Engineer: The target is an antibiotic biosynthesis monooxygenase from Alphaproteobacteria: MKKVTNLAFIRAQAGRSAELGERLRRLAARSRREPGCRSYDLHRADDDADLWMLYETWHSAADRQAHYASAHLRAFIAEAPFLVEGPLDLRGFTPSLPLDRVRGRRLLSGLAARH

The starting design is a 94-residue minibinder: MKKIYNGNNVKMEIEEDSSGNKTIEITFKKGTSEEEVKKVAKEALKELLPDDKNLAELFLLLILLMAKRAFKEGKDLTVYLRKSSSDILDFTRR

How does it sit?

Analyst: Its second helix lays L55, L58, L61, L62 and L65 across a largely hydrophobic target surface that includes Y68, L73, I77 and P81. At one end, binder D52 and N54 hydrogen-bond to target Q65; at the other, binder R69 reaches target P81 and F82. The binder's fifth strand lies beside target residues 87 to 91. These structures and all the effects on binding, however plausible, are computed rather than measured.

Engineer: What happens with the binder substitutions E57K and L62M?

Analyst: E57 only grazes target R74, while L62 rests on target I77 and P81. The pair is predicted to be strongly deleterious. K57 has no lasting contact, and M62 trades target P81 for L88. Losing that packing or placing a positive charge near target R74 could be responsible.

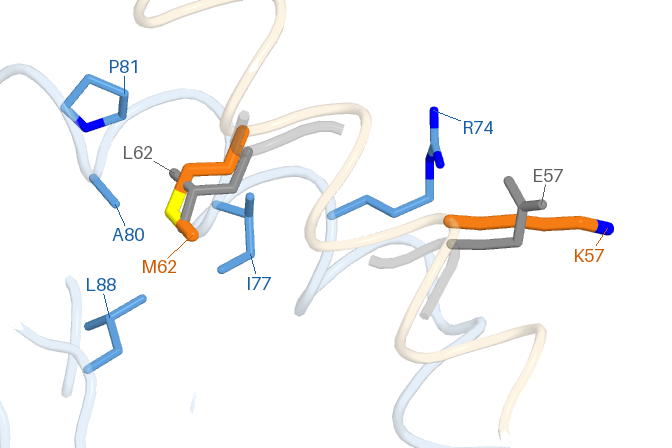
Binder L62M and E57K, with old side chains gray, new ones orange, and target residues including R74, I77 and P81 blue. These views use one predicted model apiece and draw its polar contacts as dashes; the text goes by what most predictions agree on, which may be fewer bonds.

Engineer: And L62I with D87S?

Analyst: L62 again starts on target I77 and P81, and D87 skims target L90 and R91. This variant is predicted to be deleterious. I62 retains only target I77, S87 brushes target G92, and the binder shifts, loosening several helix contacts. Isoleucine's branching near the backbone may fit poorly here.

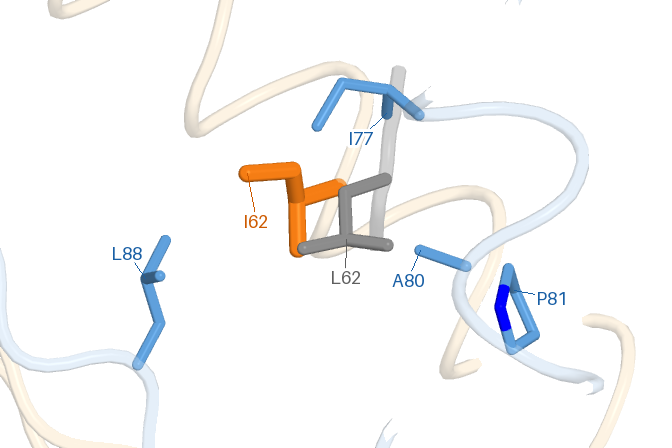
Binder L62I beside target I77, A80, P81 and L88.

Engineer: What about F59R with D87N?

Analyst: F59 lightly touches target L88, and D87 is just as marginal. The prediction is deleterious, so the starting design remains the incumbent. Neither new residue holds a contact, and target R74 gains a salt bridge to binder E57 but loses binder L58. Replacing an aromatic ring with a charge beside a hydrophobic surface may be the cost.

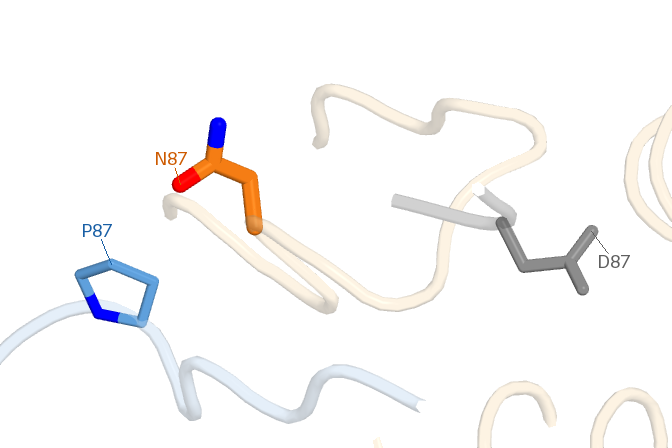
Binder D87N near target P87, with the old binder laid onto the new pose.

Engineer: How do L62Y and L65V fare?

Analyst: L62 covers target I77 and P81, and L65 sits on target A78. Together the substitutions are predicted to be beneficial, and this variant becomes the incumbent. Y62 spans target I77, A80, P81 and L88, while V65 moves onto target P81 and F82. The ring plausibly fills the space between the target's helix and strand better than leucine.

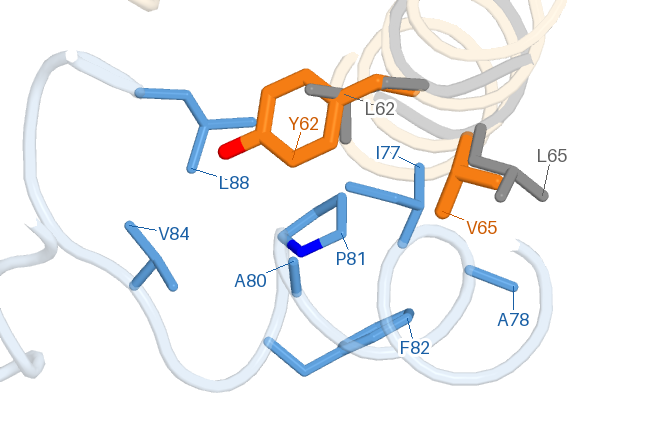
Binder L62Y and L65V against target I77, A80, P81, F82 and L88.

Engineer: From there, what do N54I and Y62W do?

Analyst: N54 hydrogen-bonds to the backbone of target Q65 and lies against target Y68 and A69; Y62 has the contacts just described. The combination is predicted to be deleterious. W62 adds target V84, but I54 loses the hydrogen bond, and binder L55 and L58 lose target L90 and R74, respectively. Either the missing bond or an oversized ring could explain it.

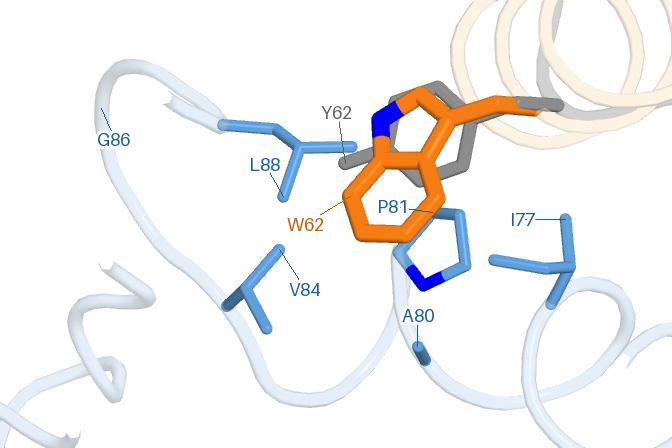
Binder Y62W among target I77, P81, V84 and L88.

Engineer: What about F59L with V65L?

Analyst: F59 now has no stable contact, and V65 touches target P81 and F82. The result is predicted to be neutral, so the incumbent stays. L59 does not engage the target, and L65 returns to target A78. This suggests that tyrosine supplies most of the earlier gain, although F59L clouds the comparison.

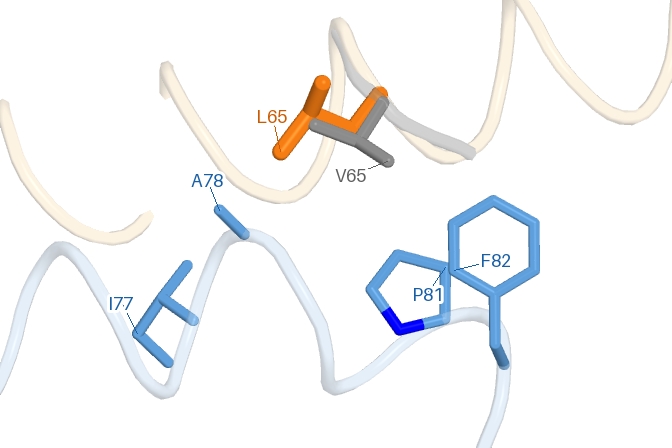
Binder V65L near target I77, A78, P81 and F82.

Engineer: And S86N with L89M?

Analyst: S86 leans on target R91, while L89 skims target P87, L88 and D89. These are predicted to be neutral and are not kept. N86 loses its contact and M89 still touches only lightly, so these side chains probably contribute little in this design.

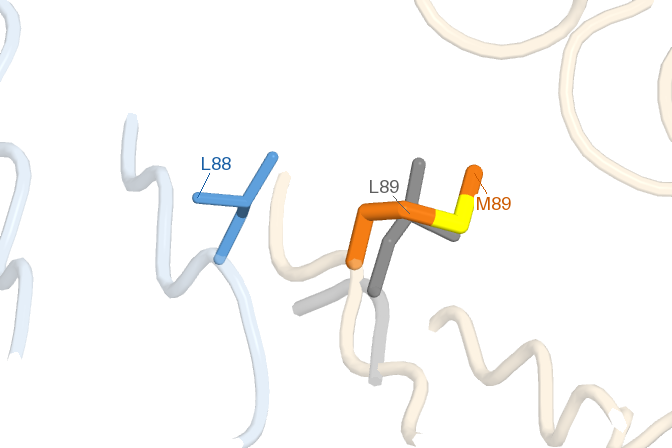
Binder L89M beside target L88, with the old binder superimposed on the new pose.

Engineer: What does L61P do alone?

Analyst: L61 lies in the middle of the helix, against target R74 and I77. Proline is predicted to be strongly deleterious. It loses both contacts and, lacking a backbone amide hydrogen, probably also disrupts the helix that positions the neighbouring interface residues.

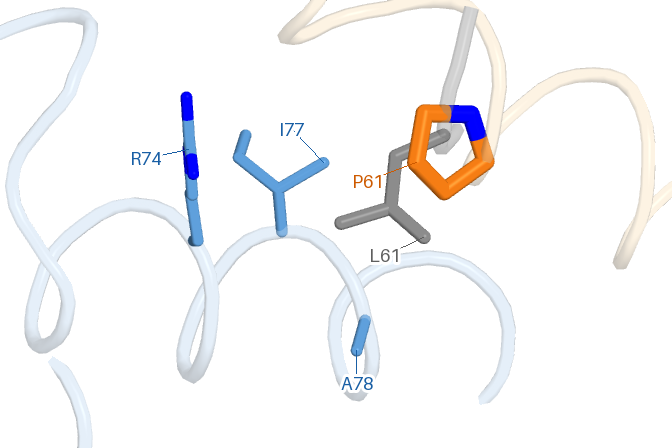
Binder L61P opposite target R74, I77 and A78.

Engineer: And R69K?

Analyst: R69 hydrogen-bonds to the backbone of target P81 and rests against target F82. Lysine is predicted to be beneficial and is carried forward. It gives up that bond but packs against both residues, and a backbone hydrogen bond appears between binder F91 and target L88. The slimmer side chain may let the binder's strand settle closer.

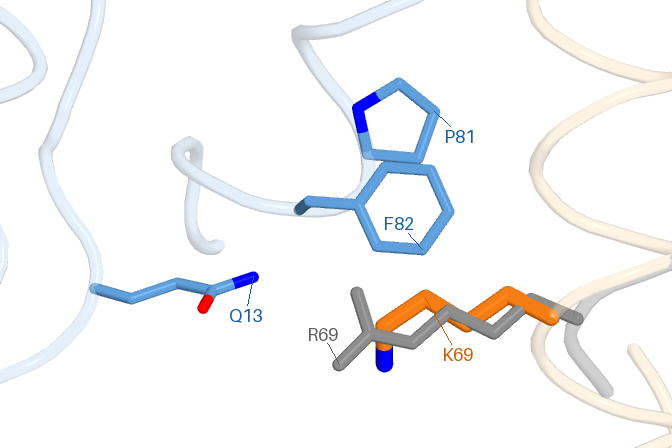
Binder R69K with target Q13, P81 and F82.

Engineer: What follows from N54L and L58F?

Analyst: N54 bonds to the backbone of target Q65 and touches target Y68 and A69; L58 nestles against target L73, R74 and I77. This variant is predicted to be strongly deleterious. L54 merely packs against target Q65, and F58 trades target R74 for Y68. The binder shifts, breaking the backbone bond from its L89 to target L90. Both variants that remove N54 suffer, hinting that its hydrogen bond matters, but each also enlarges another side chain.

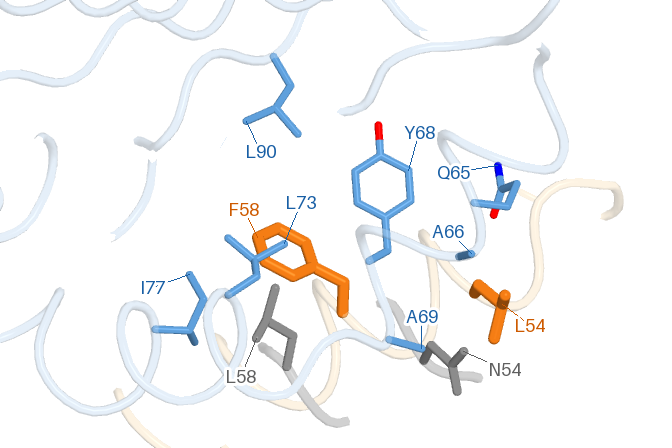
Binder L58F and N54L near target Q65, Y68, L73 and I77.

Engineer: How about I88T?

Analyst: I88 lies against target R91. The prediction is neutral, and the incumbent stands. T88 has no persistent contact and binder T92 loses target P87, so this packing seems dispensable.

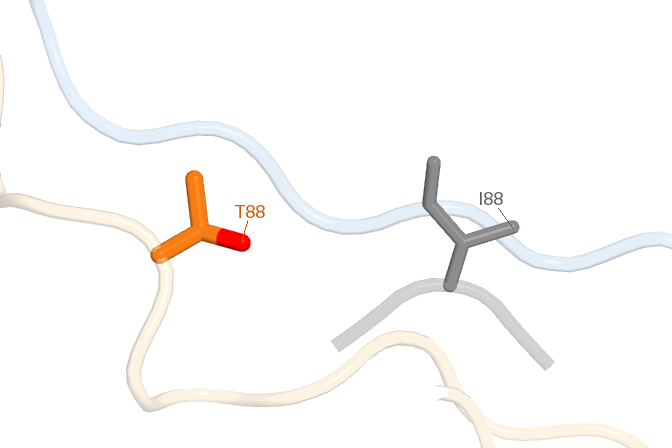
Binder I88T, with the old binder laid onto the new pose and no target residue close enough to draw.

Engineer: What about D87I with F91A?

Analyst: D87 grazes target R91 and G92, and F91 has its backbone bond to target L88. The pair is predicted to be beneficial, giving a new incumbent. A91 lets go, and I87 takes over from binder L89 in pairing with the backbone of target L90. Binder S86 now hydrogen-bonds to target D89 and R91, binder F59 meets target L90, and binder D90 no longer sits close to the like charge of target D89. The strand appears to find a better alignment. Isoleucine suits strands better than aspartate, but neither substitution can be credited alone.

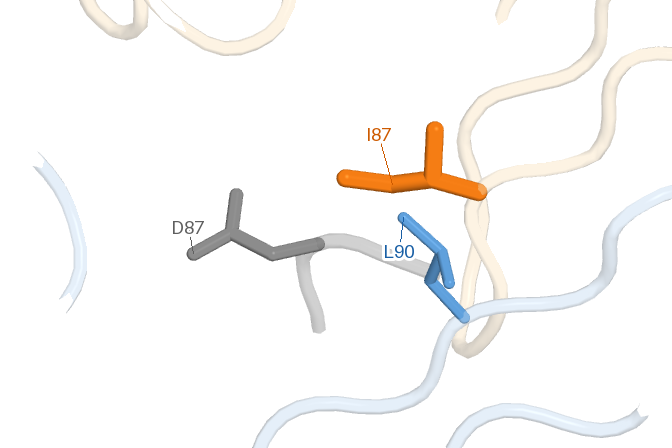
Binder D87I beside target L90, with the old binder superimposed on the new pose.

Engineer: And Y62A with I88E?

Analyst: Y62 covers target I77, A80, P81 and L88, and I88 now rests on target D89. The substitutions are predicted to be deleterious. A62 hardly reaches target I77 and P81, E88 puts a negative charge against target D89, and binder S86 loses its hydrogen bonds to the target. Lost packing and charge repulsion are both plausible causes.

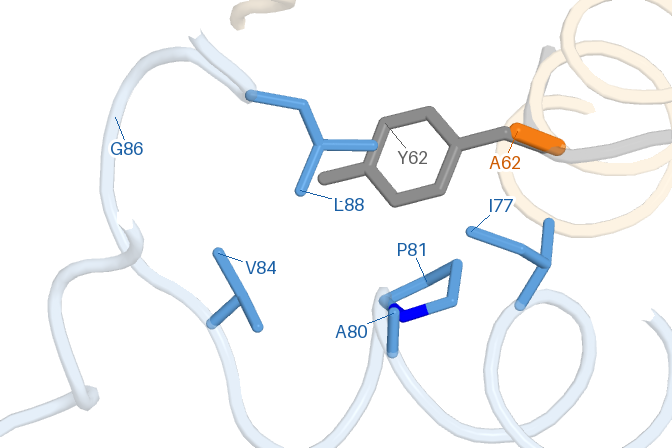
Binder Y62A facing target I77, A80, P81 and L88.

Engineer: What does E34R do?

Analyst: E34, in the first helix, has no regular contact with the target. Reversing its charge is predicted to be neutral and is not retained. R34 makes no contact either, which probably explains the indifference.

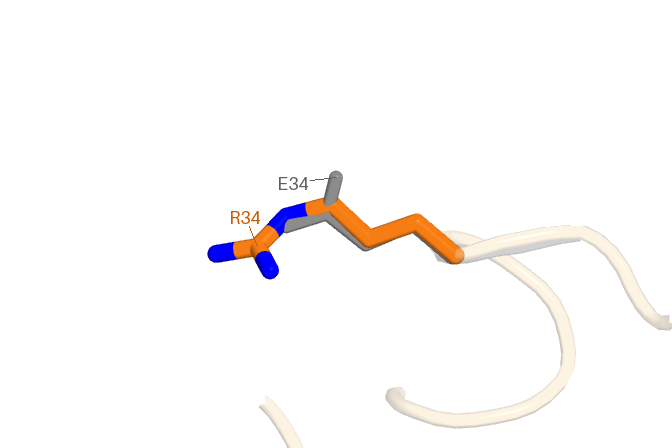
Binder E34R, with no target residue near enough to show.

Engineer: And D52E?

Analyst: D52 hydrogen-bonds to target Q65 from the loop before the second helix. Glutamate is predicted to be neutral, so aspartate stays. E52 keeps the bond, suggesting that the loop accommodates the extra length.

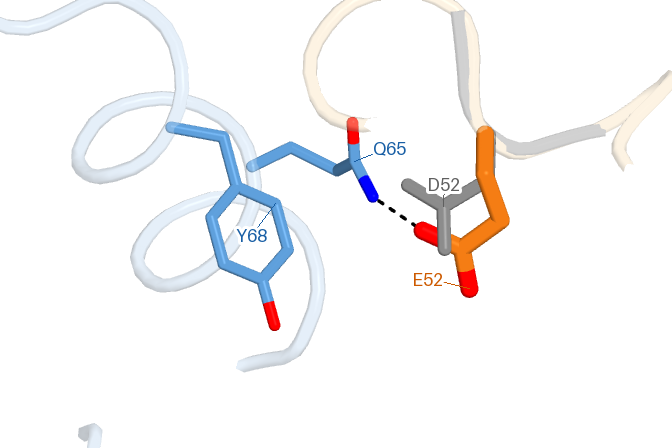
Binder D52E beside target Q65 and Y68.

Engineer: What about D52M?

Analyst: D52 starts with the same bond to target Q65. Methionine is also predicted to be neutral, leaving the incumbent unchanged. It only brushes target Q65 and Y68, so that hydrogen bond appears unnecessary.

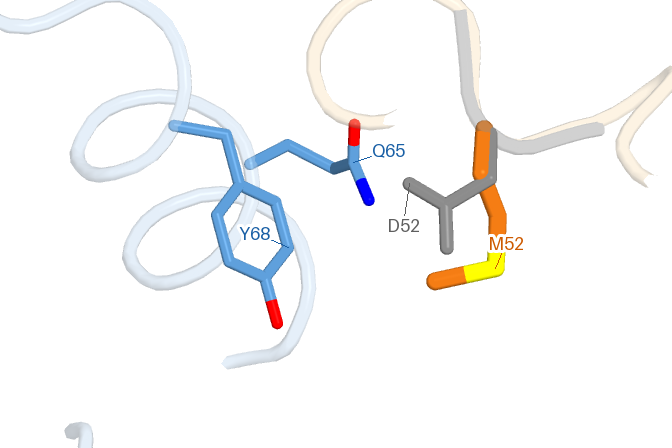
Binder D52M beside target Q65 and Y68.

Engineer: Which design is best overall?

Analyst: The one carrying L62Y, L65V, R69K, D87I and F91A: MKKIYNGNNVKMEIEEDSSGNKTIEITFKKGTSEEEVKKVAKEALKELLPDDKNLAELFLLYILVMAKKAFKEGKDLTVYLRKSSSIILDATRR

It is predicted to be far better than the start, and its interface is modelled with confidence.

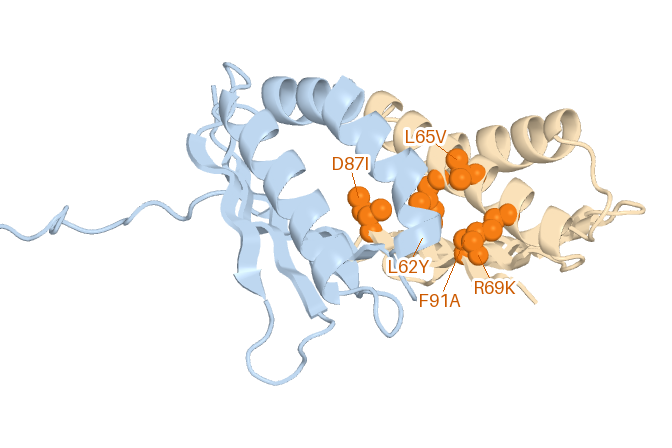
The whole final complex, with the target pale blue, the binder pale orange and side chains that differ from the start as orange spheres.

Engineer: What does this target want from a binder?

Analyst: The predictions favor an unbroken helix with a hydrophobic face. Binder L58 and L61 cover target R74 and I77, binder L55 and F59 meet target L90, and a tyrosine at binder position 62 bridges target I77, P81 and L88. At the helix ends, they favor lysine over arginine at 69, beside target F82, and probably asparagine at 54, bonding to target Q65. They also favor a strand paired with the backbone of target L88 and L90, as in the design with binder I87 and A91. Binder positions 34 and 52 tolerate the changes tried.

The clearest thing to avoid is proline at binder position 61. The other warnings come from paired substitutions and are less certain: hydrophobic residues at 54, extra bulk at 58, positive charge at 57 or 59, an acid at 88 facing target D89, and methionine, isoleucine, tryptophan or alanine at 62.